# Minibinder mutations against RNA 2',3'-cyclic phosphodiesterase

Target, RNA 2',3'-cyclic phosphodiesterase: MRSFLAVALPESLRQALVRVQAAVPVGRPVDEDNLHLTLAFLDDQPDHALAALHDALVARSLPAARLDVSGIALFGGRVPRLLAADVVREPGLVALRDACLGAVREAGIALPRSRFRPHVTLVRFGPGIRDAGPRLERAVAALAGLRLPGMAAEAVGLYASTLTPAGPVYEELARYGLGGMQ

Starting binder: VYYFDFDDDAPLSPRTARALEELLDDDELFARFARRRGMNPEEVLERFWSMSNEEIERAMERVMR

This is the structural model for those sequences.
Amino acid sequence: MRSFLAVALPESLRQALVRVQAAVPVGRPVDEDNLHLTLAFLDDQPDHALAALHDALVARSLPAARLDVSGIALFGGRVPRLLAADVVREPGLVALRDACLGAVREAGIALPRSRFRPHVTLVRFGPGIRDAGPRLERAVAALAGLRLPGMAAEAVGLYASTLTPAGPVYEELARYGLGGMQ
Amino acid sequence: VYYFDFDDDAPLSPRTARALEELLDDDELFARFARRRGMNPEEVLERFWSMSNEEIERAMERVMR
Repeated sequence: MRSFLAVALPESLRQALVRVQAAVPVGRPVDEDNLHLTLAFLDDQPDHALAALHDALVARSLPAARLDVSGIALFGGRVPRLLAADVVREPGLVALRDACLGAVREAGIALPRSRFRPHVTLVRFGPGIRDAGPRLERAVAALAGLRLPGMAAEAVGLYASTLTPAGPVYEELARYGLGGMQ
Repeated sequence: VYYFDFDDDAPLSPRTARALEELLDDDELFARFARRRGMNPEEVLERFWSMSNEEIERAMERVMR
């Protein structure tokens, strides 16, 4: 089962990010219910490994984390593929990710080393974006100073990912409270 | 502007950087790359965002063979 761990965003942050999406005149906005901050990709895992991961996460006191959006970034080659909100790499958020990776290792799941660049993907771009470059550049310039009030992360979710013709579909398999609120 | 700039990584080799750029700029090639790995194209992008340059080097070695 293709799976990942992510922070599910508080409603007030989701609503603020929907307003940011509305300021981008091109591309496909990510559905509000699919907005998230990925902590770890798990790849294809058998059900017993995900069950062990679940047990390891339930057994942990996951630290509280703060979500501070500061700016946006484009991602891709010469032609952008996505636009994301940049999230400040605060110590609490790093500690939360490290705790999740500890649970992953405890479950016997081996992951390659990866960097943590916290972000929330807001808009995805298809082939037609080549013709909309100046419009996108103006939107990026207008959003360069974006700062949202810092908000508490509410939970970590374990998600399954399935590809459909309409794009990826995420299913929440489990949810874990933060700051001892599991 | 290109966003594979992770300050704490050794730079990608010039060969890998070019191959990655070609992969990212060609929708058909990118879709093939994702399909061969049992991944959706959008997940591949999210994955690359979280990869170190060392991991990208290894992933792209299989593509360039």

All structures were computed and all binding effects predicted from them, not measured.

1. The first mutant was W49I/S52P, with the starting design as reference. Binder W49, in helix 3, lay against target F75, L82 and A84 and hydrogen-bonded to H119 and the R117 backbone; loop residue S52 grazed target R113–R115. The mutant was predicted to outbind the reference and replaced it. I49 kept most of the packing without those hydrogen bonds, and P52 settled against target R113 and R115. A compact hydrophobe apparently sufficed at 49, and proline may have steadied the loop.

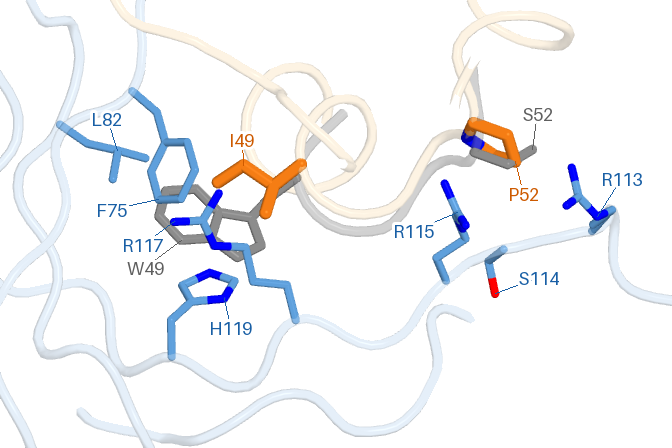
W49I/S52P near target F75, L82, R113, R115 and H119, with old side chains gray, new ones orange and target residues blue. The close-ups each come from a single predicted structure, whose polar contacts are dashed; the text goes by what most predictions agree on, which may be fewer bonds.

2. L45F/R47E altered helix 3, where L45 touched target R81 and L82, and R47 lay on target F41, paired with D43 and close to R2. Predicted affinity was lower, and the reference stood. F45 additionally reached target F75 and G76, while E47 paired with R2 but faced the like charge of D43. That repulsion, or crowding at 45, may have outweighed the gains.

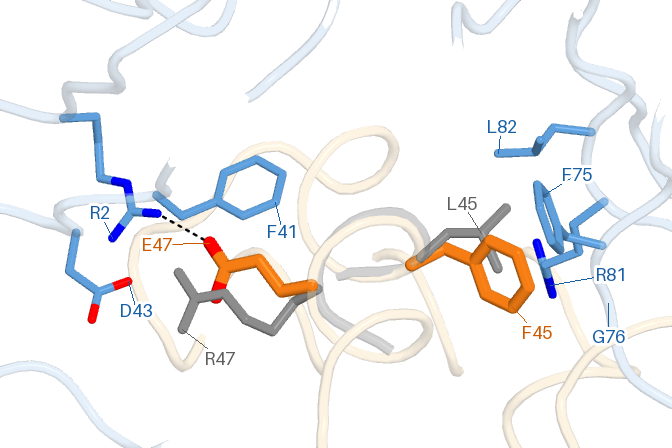
L45F/R47E near target R2, F41, D43, F75 and L82.

3. E21Y/D27V replaced two acids: E21 in helix 1 touched target G77 and formed a salt bridge with R78, and D27 in helix 2 bridged to target R81 and touched P127. Recognition was expected to deteriorate, so neither mutation was kept. Y21 retained only target G77, and V27 only P127. Losing touch with both arginines was the likely cost.

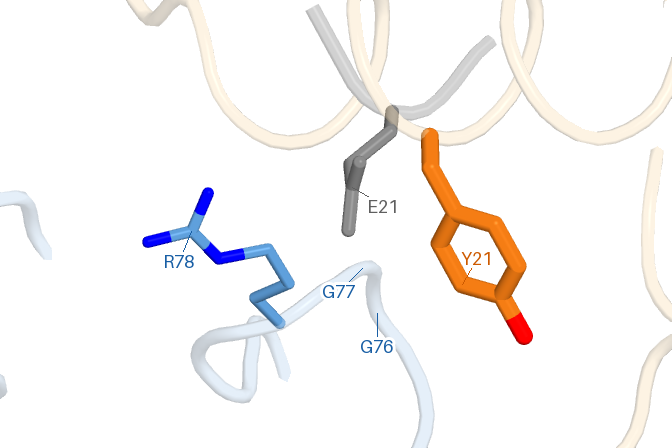
E21Y near target G76, G77 and R78.

4. In L23A/R47K, the original L23 of helix 1 only brushed target R81, and R47 contacted target F41 and D43. The mutant showed poorer predicted binding and was dropped. A23 still brushed target R81, and K47 kept both partners while escaping R2, so the contacts did not explain the decline.

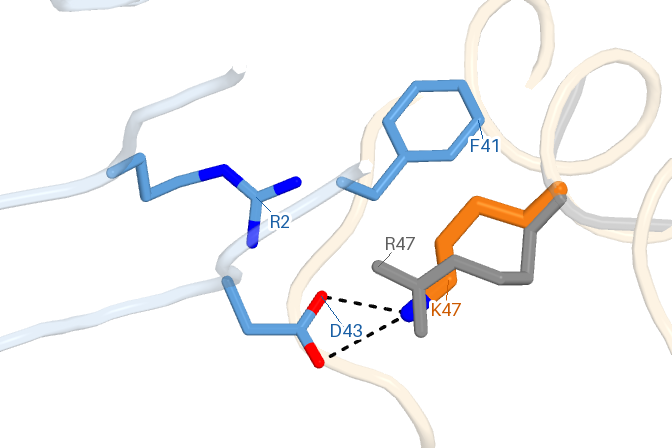
R47K near target R2, F41 and D43.

5. E21W/L24Q changed helix 1, where E21 paired with target R78, and L24 covered target G76 and G77 while its backbone hydrogen-bonded to R81. The computed verdict was a large loss, leaving the reference in place. No reliable binding arrangement emerged. A bulky ring at 21 or a polar group at 24 may have fitted poorly against the target's glycine loop.

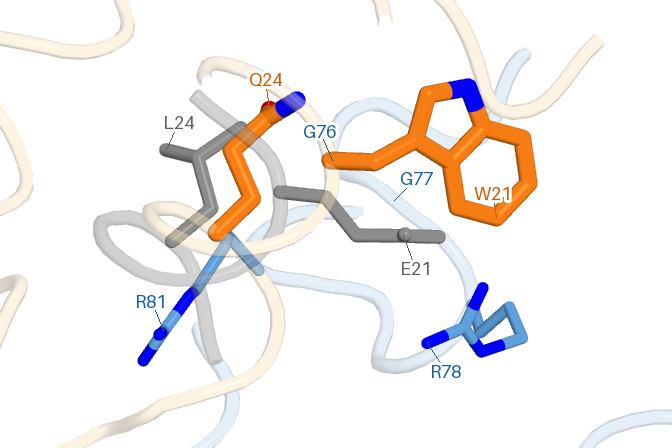
E21W/L24Q near target G76, G77, R78 and R81.

6. For F4L/D27N, loop residue F4 had rested on target F75, and D27 on target R81 and P127. Predicted binding held about level, and the reference stayed. L4 still touched target F75, N27 hydrogen-bonded to R81, and binder Y3 gained a backbone hydrogen bond with target G76. A neutral polar partner for R81 seemed adequate in this combination.

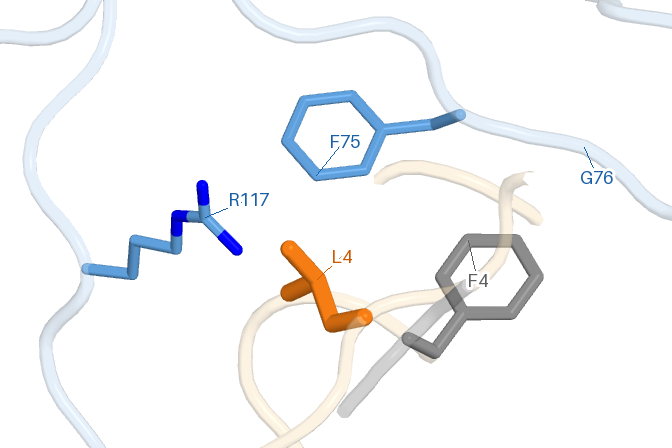
F4L near target F75, G76 and R117.

7. E42N/S50T modified helix 3, where E42 paired with target R28 and touched R124, and S50 shared a backbone hydrogen bond with target R115. The mutant appeared in the model to match the reference and was not adopted. N42 kept only target R124, while T50 preserved the backbone bond. The R28 salt bridge therefore looked dispensable.

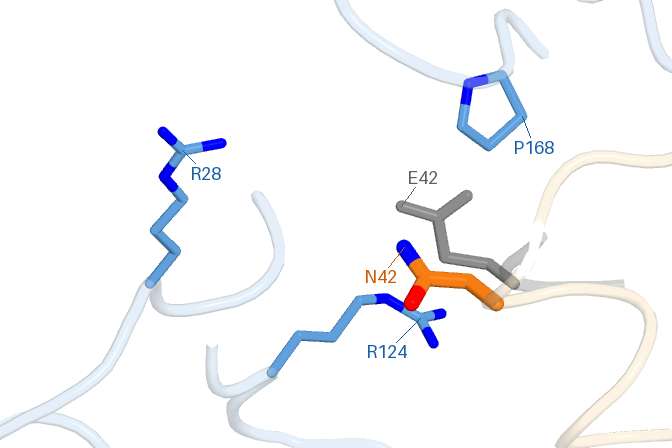
E42N near target R28, R124 and P168.

8. E21Q/S50F removed the charge paired with target R78 and enlarged a residue that had engaged target R115 only through backbone. Predicted affinity was higher, and this became the reference. Q21 still lay on target G77 and R78, and F50 kept its backbone bond while reaching target T38 and F41. Binder I49 and N53 gained hydrogen bonds to target R115 as binder D8 lost its salt bridge there. The added aromatic packing plausibly helped, though it was not tested alone.

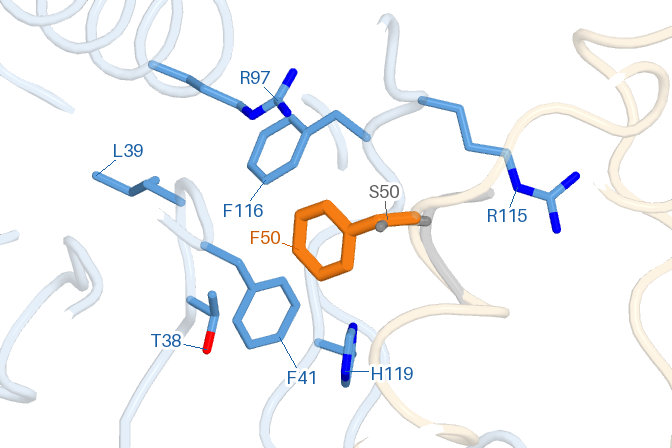
S50F near target T38, F41, R115 and F116.

9. D26F/D27I exchanged loop residue D26, which skimmed target R81, and D27, which formed a salt bridge with it. Recognition was expected to deteriorate sharply, and the mutant was discarded. The model could not place it with confidence. Two hydrophobes probably left that arginine without a suitable polar partner.

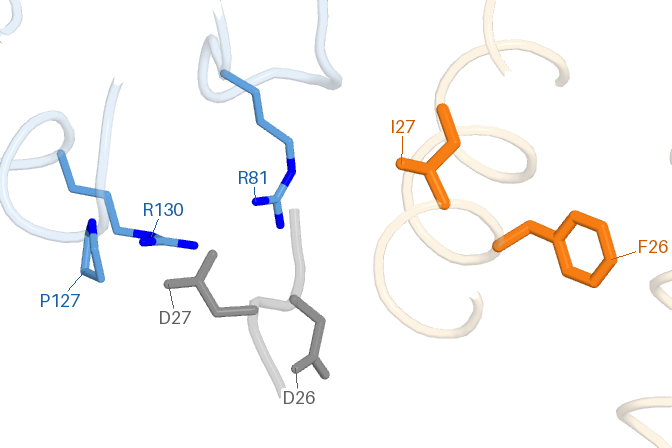
D26F/D27I, overlaid on the earlier design's pose, near target R81, P127 and R130.

10. F50N/P52L replaced the ring lying on target T38 and F41 and the proline against target R113 and S114. The mutant showed far poorer predicted binding and was set aside. The binder shifted: N50 touched only target S114, L52 had no stable partner, and binder F6 and E42 lost packing. Together, F50 and P52 had probably anchored this end of helix 3.

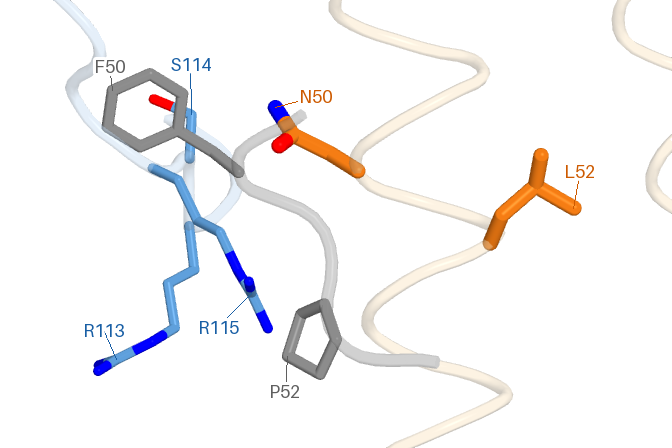
F50N/P52L near target R113, S114 and R115, with the old binder overlaid on the new pose.

11. E22D/N40S shortened E22 in helix 1, which had no lasting target contact, and loop residue N40, which grazed target L163. The computed verdict was a gain, making this the reference. D22 formed a salt bridge with target R78, and S40 lightly touched L163 and P168. Binder E43 gained target S161 and P168, and binder L45 gained target F75, although binder Y2 lost a backbone bond. The new charge pair and closer seating of helix 3 may both have contributed.

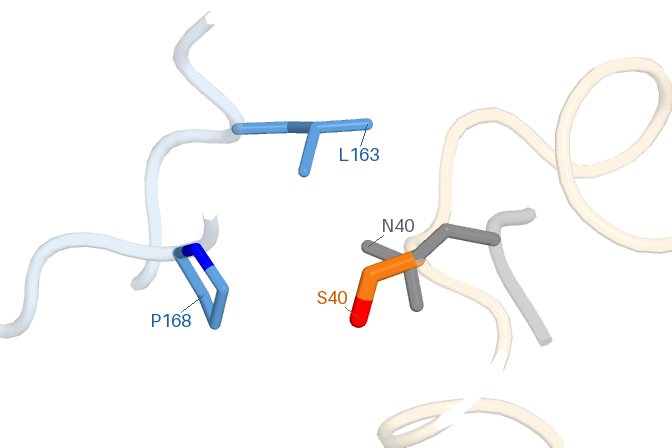
N40S near target L163 and P168.

12. Y3F/M39L concerned two loop residues: Y3 lacked a steady partner, and M39 skimmed target R2, D43 and L163. Predicted binding was essentially unchanged, as was the reference. F3 grazed target G76, and binder L39 leaned on target R2. These peripheral contacts apparently added little.

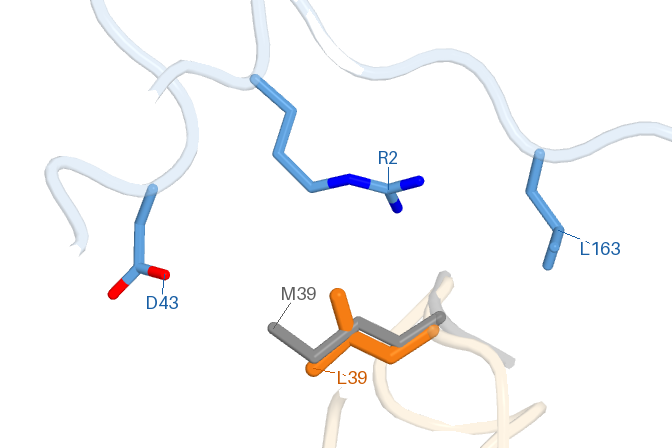
M39L near target R2, D43 and L163.

13. M39L/L45V repeated the mutation beside target R2 and shrank L45, which lay on target F75, R81 and L82. The mutant was predicted to match the reference and was not retained. Binder L39 again met target R2, and V45 kept all three partners, suggesting that a smaller aliphatic side chain could serve there.

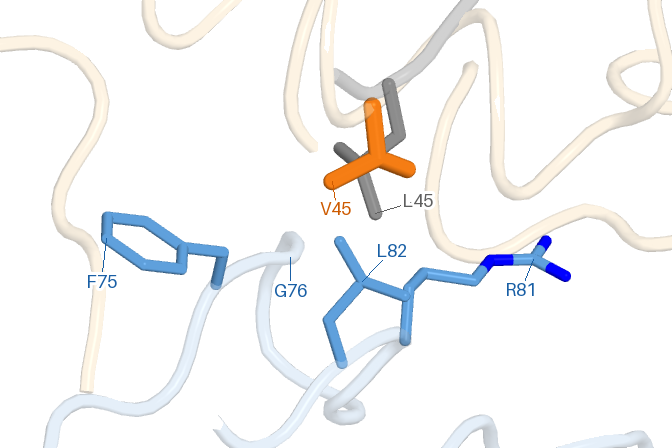
L45V near target F75, R81 and L82.

14. Y3F/E54D revisited the unengaged Y3 and shortened E54 in helix 4, the partner of target R113. Modelled affinity was about the same, so the reference remained. F3 brushed target L74–G76 and R115, and D54 kept the salt bridge. Either acid seemed able to reach R113.

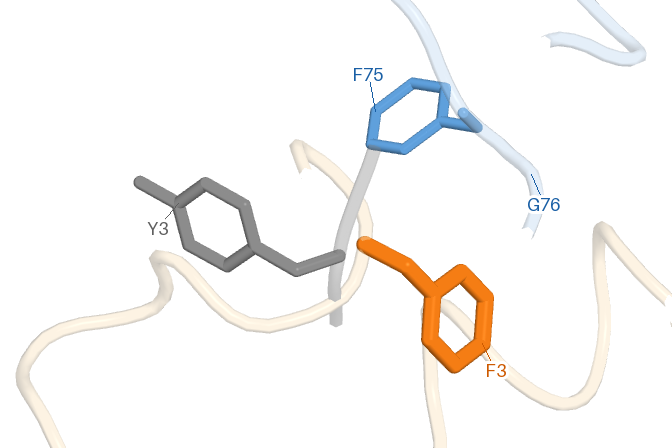
Y3F near target F75 and G76.

15. S40L/M51W enlarged two loop residues: S40 skirted target L163 and P168, and the M51 backbone hydrogen-bonded to target R115. Recognition was expected to continue much as before, and neither mutation was kept. L40 packed on both neighbors, and W51 preserved the bond. Binder E46 gained a salt bridge with target R124, but binder E43 lost target S161 and P168, perhaps cancelling the benefit.

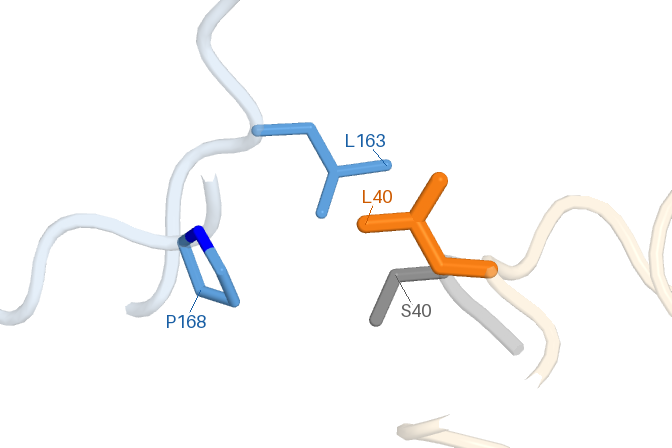
S40L near target L163 and P168.

16. Q21L/A59V changed Q21, against target G77 and R78, and A59 in helix 4, which had no regular target contact. The mutant showed better predicted binding and became the reference. L21 kept both contacts, and V59 remained unengaged. Binder Y3 gained a backbone bond with target G76, while binder E54 lost target R113. Leucine may have suited the nonpolar stem of R78, though an indirect effect of V59 remained possible.

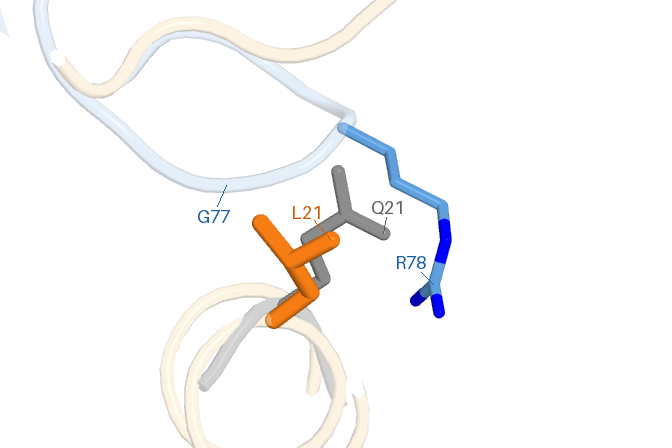
Q21L near target G77 and R78.

17. In F4Q/E43N, the original F4 grazed target G76 and R115, and E43 in helix 3 hydrogen-bonded to target S161 and touched P168. The computed verdict was a loss, and the reference stood. Q4 only skimmed target R113–R115, and N43 only S161, P168 and Y170. Binder Y3 and G38 also lost backbone bonds to target G76 and R2, respectively. Asparagine was perhaps too short to hold S161.

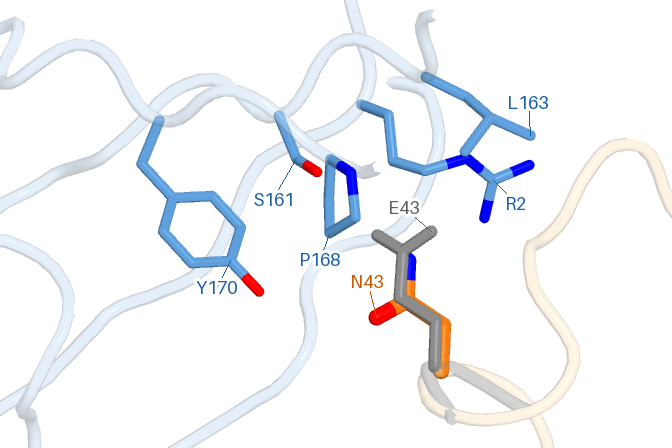
E43N near target S161, P168 and Y170.

The best design was mutant 16, which carried E21L/E22D/N40S/W49I/S50F/S52P/A59V and was predicted to bind far better than the start, with a confidently modelled interface.

Final binder: VYYFDFDDDAPLSPRTARALLDLLDDDELFARFARRRGMSPEEVLERFIFMPNEEIERVMERVMR

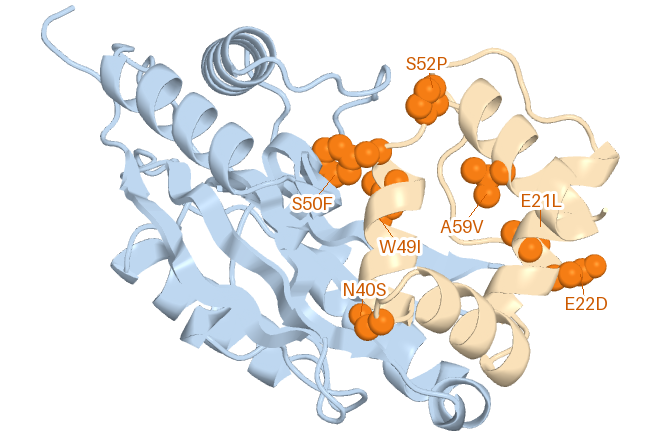
The final complex, with the target pale blue, the binder pale orange and side chains that differ from the start as orange spheres.

Although mutations were only tested in pairs, the predictions favored a hydrophobic face on binder helix 3: leucine or valine at 45 and isoleucine at 49 against target F75, phenylalanine at 50 on target T38, F41 and F116, and then proline at 52 beside target R113. Around that face, the best design kept binder E43 on target S161, binder E46 on target H119 and T121, binder R47 on target D43, and backbone bonds to target R115. At the target's glycine loop, the predictions favored leucines at binder 21 and 24, with binder D22 and D25 (the latter never varied) pairing with target R78, and an acid or amide at binder 27 for target R81. They disfavored mutants with aromatics at 21, glutamine at 24, hydrophobes at 27, phenylalanine at 45 with an acid at 47, asparagine at 43, or the joint loss of F50 and P52.